The target is a Sigma 54 modulation/S30EA-like ribosomal protein from Flavobacterium, and the sequence shown may be one domain of it. Proteins of this family are known for associating with ribosomes.

Target sequence: MQIQYNISNIGEEDQRIVERLDDLFNSNLSRFTEKITRLEVHLSDENSHKEGQNDKRCMLEARIAGVSPIAVTSQASSFDEASKIASGKLKNKLDTIFDKLKN

The site is a patch of neighbouring strands edged by loops and helices. Its middle offers greasy or small side chains such as M59, A71 and V72. Around them lie charged groups of both signs: E40, E46 and E61 are acidic, while R57, R63, K89 and K93 are basic. The binder is an 89-residue minibinder that meets this patch with two helices, called helix 1 and helix 2 below.

Starting binder sequence: GKKKLSKKAKKEIKKLRKILKIVRKAFKKVFDGMWDFIENVLNQDSSGDSPELAAAKLSTRTQGFAQLRALVAIMRALNREIRRVRRNN

In silico complex, binder last:
């Protein structure tokens, strides 16, 4: 599974966030790593003035072998939390698709 | 930090930050548009879509994500230039 990050940057981004999100996505989507050819992760901070605001947004686009691409959205108080929510939505959509295929 | 910038470097950084603000506004507009498109269009039942509508959805998705990638690349280049001007002060 190839993961590409596109993070809206207000300055220098912490490269450690990419390492944490790599671990998160590979863990949460582990059952689908053969089927997802590319995962694009788009992160935006809607309001960087205060921590704890529900202002971090994540959009995922998954390219899947033999299936149309899937996109999901999420919003939370941190990029880690938004990414966790988005990966859960993506997992649920993939579960539904591959249950129907019965292979 | 505590390093004082020359008048020339301060002027150049202010110019670059003005451009960066414009690019950030464009990024937010495209991001918000793609967010709404996913929620209000792509998350709807597509089983009755015409071939023309399906192609338009794919094209809009592809172009929108390409614009987001390009805008982030531009923001990164502007930030690198600001850092370069500060180092060469």
């Amino acid at each position: 599974m190839q993961i590409q990050y596109n993070i809206s940057n207000i300055g220098e981004e912490d490269q450690r966030i990419v390492e944490r999100l790599d671990d998160l996505f590979n863990s949460n989507l582990s059952r689908f790593t053969e089927k997802i050819t590319r995962l694009e992760v788009h992160l935006s901070d809607e309001n960087s003035h205060k921590e704890g605001q529900n202002d971090k947004r994540c959009m995922l686009e998954a390219r899947i072998a033999g299936v149309s691409p899937i996109a999901v959205t999420s919003q939370a108080s941190s990029f880690d939390e938004a990414s966790k929510i988005a990966s859960g939505k993506l997992k649920n959509k993939l579960d539904t698709i591959f249950d129907k295929l019965k292979n | 930090g505590k390093k004082k910038l020359s008048k020339k470097a301060k002027k150049e950084i202010k110019k670059l930050r003005k451009i960066l603000k414009i690019v950030r506004k464009a990024f937010k507009k495209v991001f918000d548009g793609m967010w709404d498109f996913i929620e209000n269009v792509l998350n709807q039942d597509s089983s009755g879509d015409s071939p023309e509508l399906a192609a338009a959805k794919l094209s809009t998705r592809t172009q929108g994500f390409a614009q987001l990638r390009a805008l982030v690349a531009i923001m990164r280049a502007l930030n690198r230039e600001i850092r370069r001007v500060r180092r060469n002060n």

Everything here is computed, structures and outcomes alike: binding is predicted from a model's score of the interface, and nothing has been measured. An edit is written K28->E, meaning that K at binder position 28 becomes E. Each candidate is made from the running best, which is replaced only when a candidate is predicted to bind better.

Which direction does binding move with K28->E/R76->N, on helices 1 and 2?

Result: Upward, by a plain margin in the prediction, so both changes are carried forward. In the starting design, K28 pairs with the target's E46. E28 instead forms a salt bridge with the target's R57 and a hydrogen bond to S44, though it still lies near the like-charged E46. R76 hardly meets the target, whereas N76 hydrogen-bonds to S8. The new pairing with R57 may help, but the two changes came together and the gain can't be divided between them.

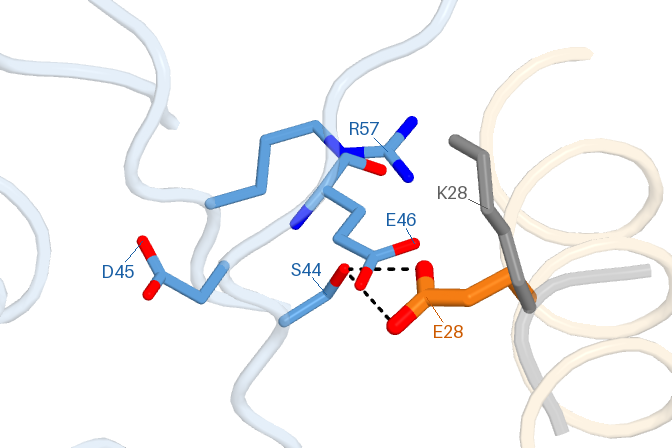
K28->E, with the old side chain in gray, the new one in orange and target residues S44, D45, E46 and R57 in blue. The close-ups each come from a single predicted structure, whose polar contacts are dashed; the text goes by what most predictions agree on, which may be fewer bonds.

Judge the S6->T/R61->Q variant, changed in a loop and on helix 2: does binding to the target drop?

Result: No, it is predicted to hold about steady, and the running best stays. Position 6 has no lasting contact with the target before or after. R61 forms a salt bridge with the target's E61 and rests against P69; Q61 keeps only a hydrogen bond to E61. Glutamine is uncharged but still polar, which may be enough here.

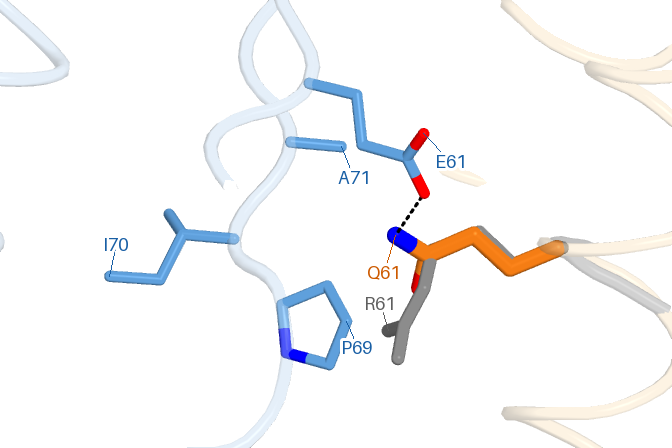
R61->Q beside target residues E61, P69, I70 and A71.

Describe how the W35->R/M75->Q variant, changed on helices 1 and 2, binds the target compared with the running best.

Result: It is predicted to bind more weakly, by a plain margin, and is set aside. W35 lies across the target's R57, M59, T73, S74 and Q75. R35 keeps only T73 and brings a positive charge close to R57, a likely source of repulsion. At position 75, methionine's packing against S8 becomes a hydrogen bond to the same residue. The separate effects of the two changes remain unknown.

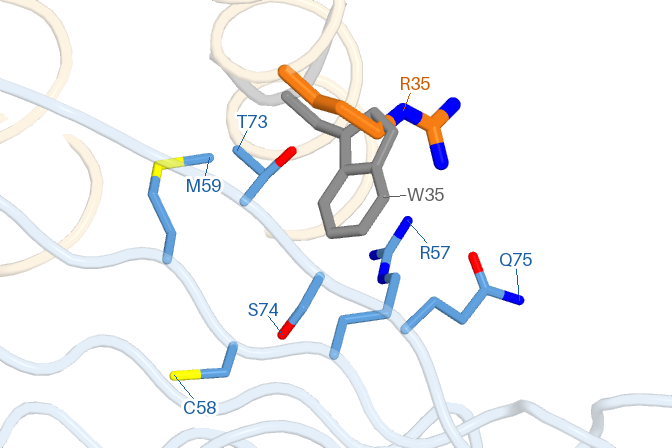
W35->R beside target residues R57, C58, M59, T73, S74 and Q75.

Hypothetically, would M34->F/R61->F, one change on each helix, make this binder worse at binding the target or better?

Result: Worse, and by a large margin in the prediction; the running best stands. M34 packs against the target's M59, and R61 pairs with E61. The model doesn't place this candidate reliably, so its new contacts can't be read. One plausible cost is that phenylalanine, unlike arginine or glutamine, has no polar group to offer E61.

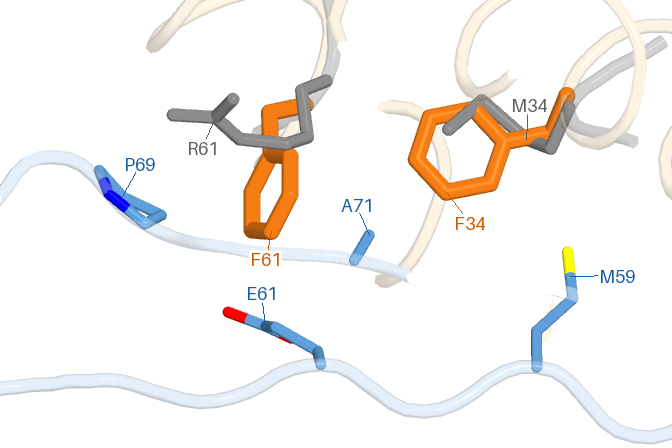
M34->F and R61->F beside target residues M59, E61, P69 and A71.

Which direction does binding move with F31->V/M34->F, both on helix 1?

Result: Downward, and the predicted loss is large, so neither change is kept. F31 fills a space lined by the target's H42, L43, S44, R57 and M59, while V31 reaches only S44. F34 just grazes M59, which M34 had covered. E28 also loses its hydrogen bond to S44. Valine is smaller than phenylalanine and probably leaves part of that space empty, though F34 may share the blame.

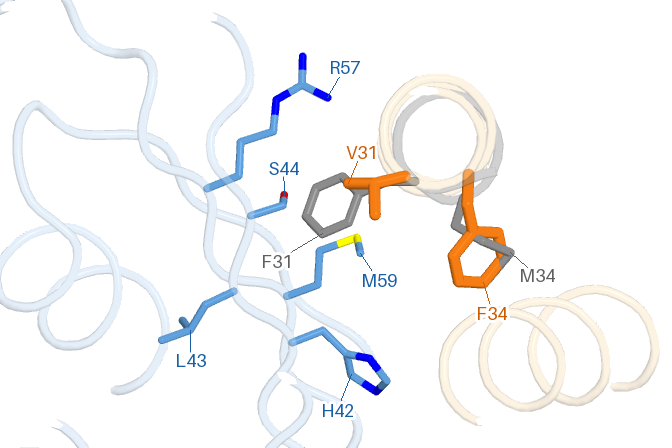
F31->V and M34->F beside target residues H42, L43, S44, R57 and M59.

Judge the M34->L/V72->Y variant, on helices 1 and 2: does binding to the target drop?

Result: Yes, the model predicts a large drop, and the running best is unchanged. L34 still packs against the target's M59. Y72 touches more than V72 did, adding Y5 and I10 to N6 and I7. Elsewhere, D32 loses its hydrogen bond to S48, and the backbone of L68 loses its bond to N6. The bulkier tyrosine may disturb its surroundings, but the contacts don't settle the matter.

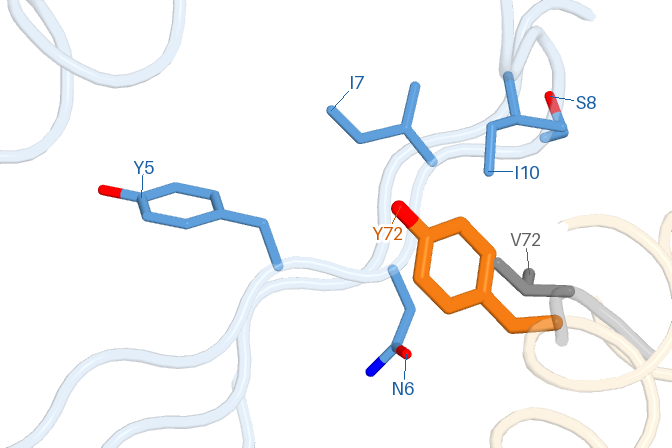
V72->Y beside target residues Y5, N6, I7, S8 and I10.

Describe how the F65->L/M75->N variant, with both changes on helix 2, binds the target compared with the running best.

Result: Far more weakly, according to the prediction, so it is not adopted. F65 packs against the target's H42, E61 and A71; L65 keeps the first two and loses A71. N75 makes only slight contact with S8 and N9, where M75 had packed on S8. Leucine lacks the aromatic ring of phenylalanine and may cover this patch less well, but the loss belongs to the pair.

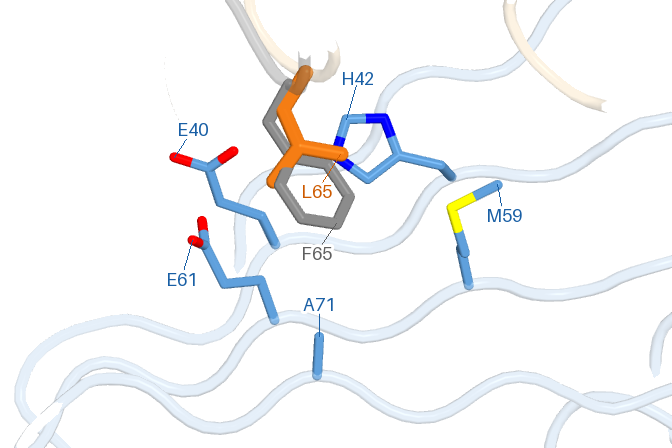
F65->L beside target residues E40, H42, M59, E61 and A71.

Hypothetically, would E28->L/M75->R, on helices 1 and 2, make this binder worse at binding the target or better?

Result: Worse, with a large predicted loss, and E28 stays in the running best. E28 holds the target's R57 by a salt bridge and S44 by a hydrogen bond. L28 only skims S8, S44, D45 and E46. R75 does gain hydrogen bonds to the backbone of I7 and G11, yet the candidate still falls. Leucine has no charge with which to answer R57, a likely part of the cost.

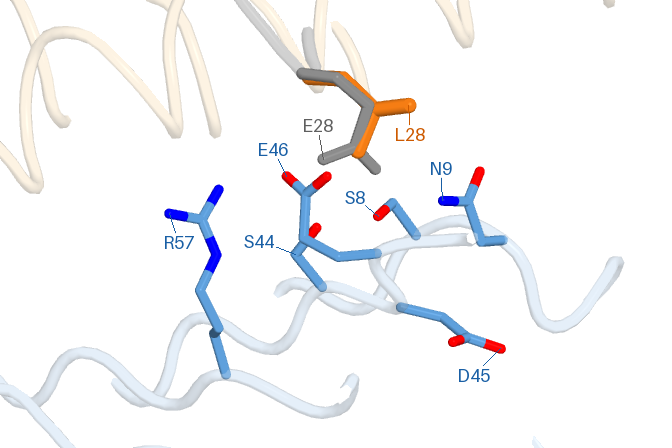
E28->L beside target residues S8, N9, S44, D45, E46 and R57.

Which direction does binding move with W35->M/F65->Y, on helices 1 and 2?

Result: Downward, by a plain margin in the prediction, and both original residues remain. M35 keeps the target's R57 and T73 but loses the M59, S74 and Q75 contacts of W35. Y65 gives up A71 and gains M59. Methionine covers less surface here than tryptophan and brings no new polar bond in exchange, which may explain part of the loss.

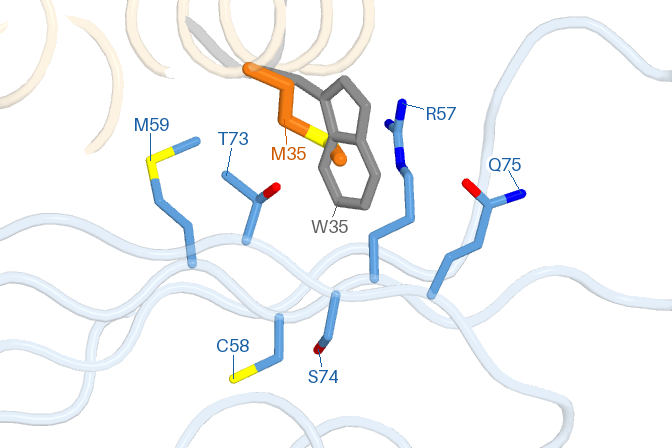
W35->M beside target residues R57, C58, M59, T73, S74 and Q75.

Judge the F31->V/R61->Y variant, on helices 1 and 2: does binding to the target drop?

Result: Yes, a large drop is predicted, and the running best holds its place. F31 had packed among the target's H42, L43, S44, R57 and M59, and R61 had paired with E61. This complex is not modelled with confidence, so what replaces those contacts is unclear. The smaller valine may again fill too little space, but tyrosine's share is unknown.

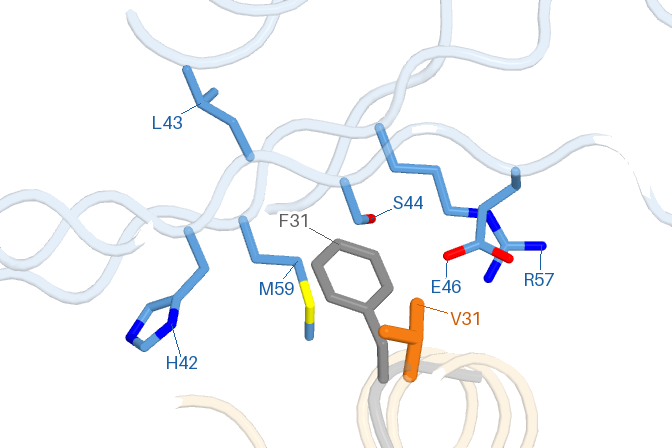
F31->V beside target residues H42, L43, S44, E46, R57 and M59.

Describe how the R24->W/F31->Y variant, with both changes on helix 1, binds the target compared with the running best.

Result: It is predicted to bind far more weakly, so it goes no further. Y31 keeps every target contact of F31 and adds hydrogen bonds to the backbone of H42, R57 and M59. W24, like R24, touches the target only lightly. Meanwhile E28 loses its salt bridge with R57. Tyrosine's added hydroxyl may fit poorly in this greasy setting, but the new contacts alone would not have foretold the loss.

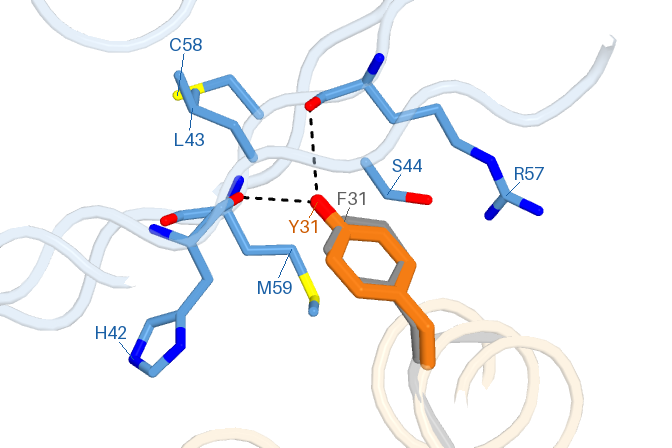
F31->Y beside target residues H42, L43, S44, R57, C58 and M59.

Hypothetically, would R24->K/F31->I, again both on helix 1, make this binder worse at binding the target or better?

Result: Worse, by a large predicted margin, and the running best remains. I31 packs only on the target's S44, losing H42, L43, R57 and M59. K24 grazes N9, much as R24 did. The hydrogen bond from E28 to S44 disappears as well. Isoleucine is greasy but has no aromatic ring, so greasiness alone is probably not enough at position 31.

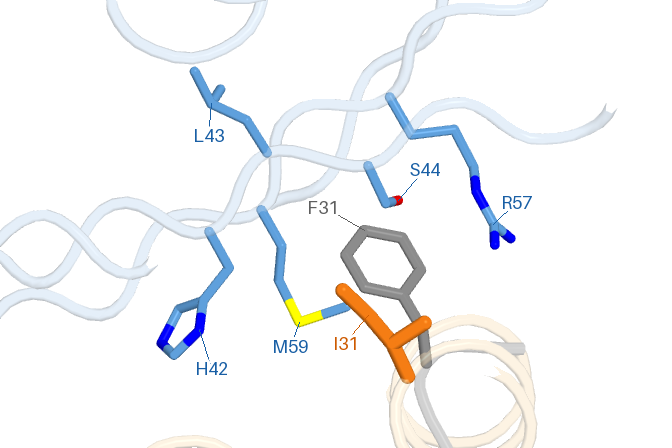
F31->I beside target residues H42, L43, S44, R57 and M59.

Which direction does binding move with F31->M/R69->L, on helices 1 and 2?

Result: Downward, with a large loss in the prediction; neither change is carried forward. In the running best, F31 packs on its usual five target residues and R69 forms a salt bridge with the target's E40. The modelled arrangement is too uncertain to show what M31 and L69 do. Leucine cannot pair with E40, which may matter, but the two effects stay tangled.

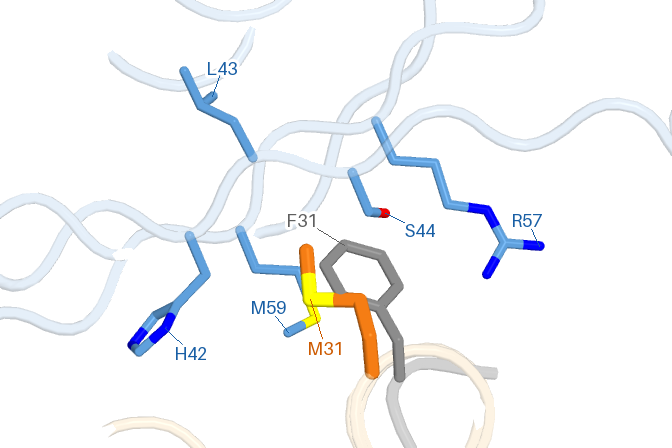
F31->M beside target residues H42, L43, S44, R57 and M59.

Judge the I38->W/E39->L variant, neighbours on helix 1: does binding to the target drop?

Result: Yes, and the predicted drop is large, so I38 and E39 both stay. I38 packs on the target's M59, A71 and T73; W38 loses M59 and picks up V72. E39 hydrogen-bonds to T73, while L39 has no lasting target contact. Leucine's side chain cannot form that hydrogen bond, a probable cost, though the larger tryptophan may contribute too.

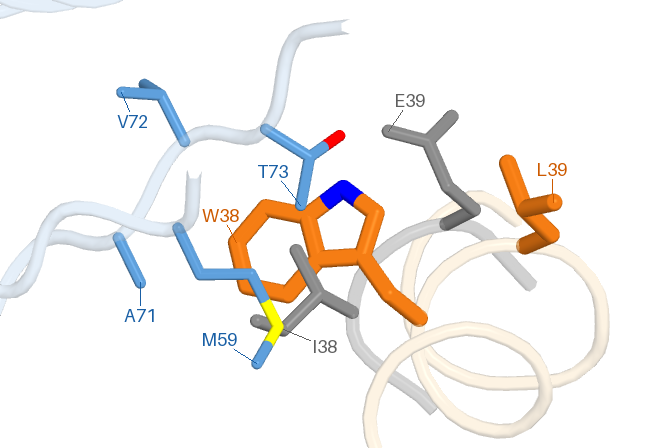
I38->W and E39->L beside target residues M59, A71, V72 and T73.

Describe how the F31->Q/R69->N variant, on helices 1 and 2, binds the target compared with the running best.

Result: Far more weakly, the model predicts, and the running best is kept. The change takes away the aromatic packing of F31 and the salt bridge between R69 and the target's E40. No dependable placement emerges, so new contacts can't be judged. Glutamine is polar where the target offers a partly greasy surface, and asparagine has no charge for E40; either could hurt.

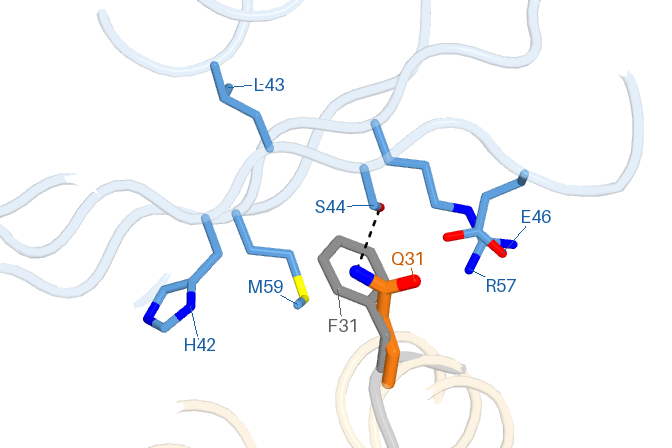
F31->Q beside target residues H42, L43, S44, E46, R57 and M59.

Hypothetically, would F65->V/R69->S, both on helix 2, make this binder worse at binding the target or better?

Result: Worse, by a plain predicted margin, so the original pair stays. V65 keeps the target's H42 but loses E61 and A71. S69 gains hydrogen bonds to Q4 and N6 while giving up the salt bridge with E40. The smaller valine and the missing positive charge are both plausible causes, and this candidate cannot separate them.

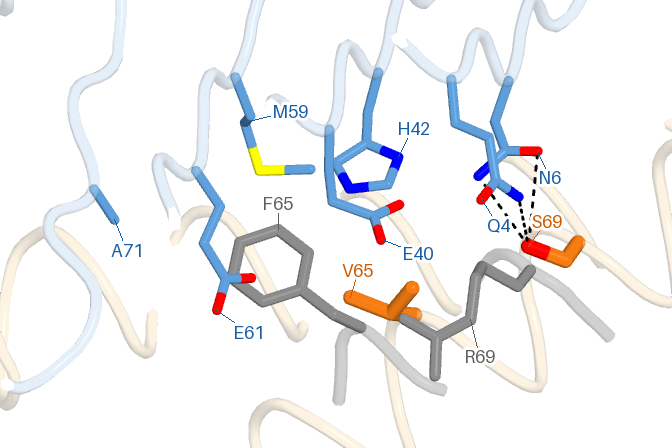
F65->V and R69->S beside target residues Q4, N6, E40, H42, M59, E61 and A71.

Which direction does binding move with F31->W/N43->D, both on helix 1?

Result: Downward, plainly, in the prediction, and the running best stays put. W31 keeps all five target contacts of F31 and adds C58. D43 forms a salt bridge with K93, where N43 barely reached. Yet E28 loses its hydrogen bond to S44, and D32 loses its own to S48. Tryptophan is larger than phenylalanine and may crowd these neighbours, though that is only an inference.

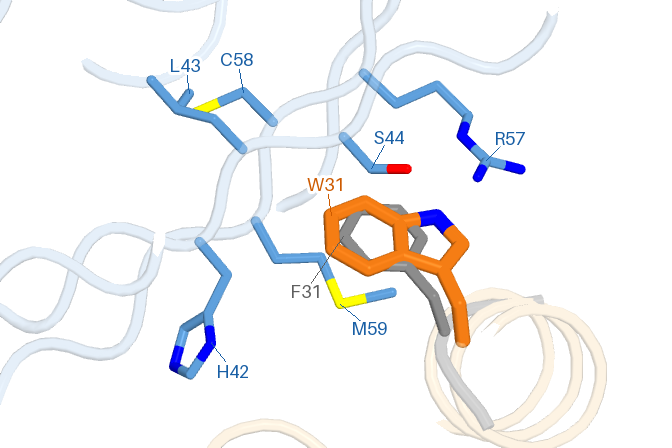
F31->W beside target residues H42, L43, S44, R57, C58 and M59.

Judge the W35->D/R61->Q variant, on helices 1 and 2: does binding to the target drop?

Result: No, it climbs by a plain margin in the prediction, and both changes join the running best. D35 gives up much of W35's packing but forms a salt bridge with the target's R57 and a hydrogen bond to T73. Q61 keeps a hydrogen bond to E61. Elsewhere, E39 now pairs with K89, and R83 with E12. D35's negative charge suits R57, a likely reason for the gain. R61->Q was roughly neutral when paired with S6->T, which also points towards position 35 without proving it.

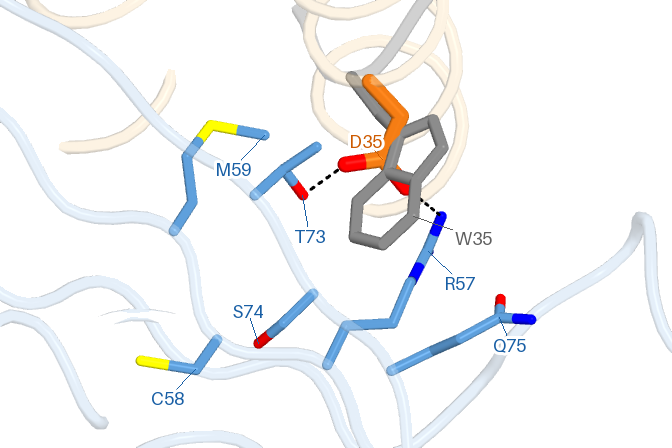
W35->D beside target residues R57, C58, M59, T73, S74 and Q75.

Describe how the E39->D/F65->H variant, on helices 1 and 2, binds the target compared with the running best.

Result: It is predicted to bind far more weakly, and the running best is unchanged. E39 pairs with the target's K89 and packs on T73; D39 only brushes T73. H65 keeps H42, M59 and E61 but loses A71. Aspartate has the same charge as glutamate on a shorter side chain, so it may fall short of K89. Histidine's greater polarity may also count against it.

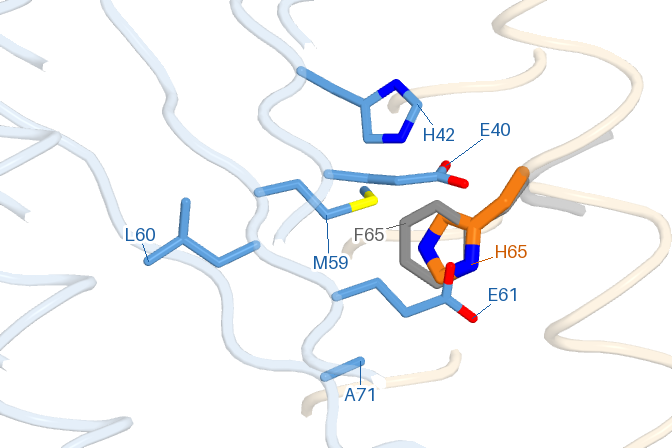
F65->H beside target residues E40, H42, M59, L60, E61 and A71.

The overall best is therefore the candidate that brought in W35->D/R61->Q on top of K28->E/R76->N. With these four changes, it is predicted to bind far better than the starting design.

Final binder sequence: GKKKLSKKAKKEIKKLRKILKIVRKAFEKVFDGMDDFIENVLNQDSSGDSPELAAAKLSTQTQGFAQLRALVAIMNALNREIRRVRRNN

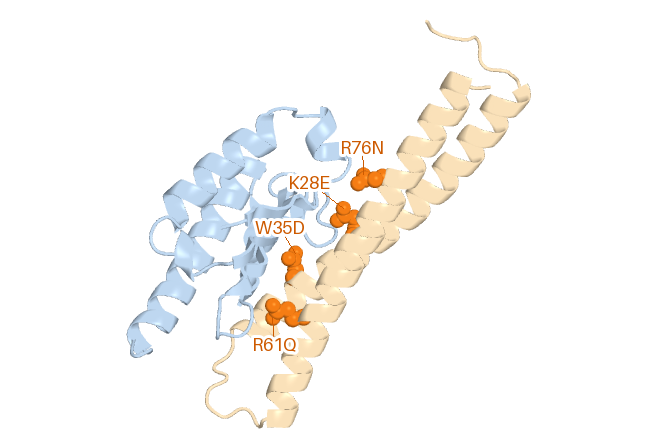
The whole final complex, with the target in pale blue, the binder in pale orange and the side chains that differ from the start as orange spheres.

What does this target want from a binder? The predictions favor a greasy core ringed by matched charges. At the core, keep F31 against H42, L43, S44, R57 and M59. V, I, M, Q, Y and W all appear in weaker candidates, so neither greasiness nor an aromatic ring is sufficient, although every test included a second change. Keep F65 as well: L, Y, V and H each lose the contact with A71, again always in pairs. M34 and I38 complete this core, and the replacements tried there also came in losing pairs.

Around the core, place acids near the target's R57. E28 and D35 both form salt bridges with it in the final model, as does D32. R35 brings a like charge instead, and L28 offers none. E39 suits K89, with its length probably mattering, while R69 suits E40 and R83 suits E12. At position 61, glutamine appears acceptable opposite E61, whereas F and Y occur only in failing pairs.

Avoid trading a charge pair for a greasy side chain, or filling the core with a residue of the wrong size or polarity. Don't judge by the number of contacts alone either: Y31, W31 and Y72 all gain contacts in candidates predicted to bind worse.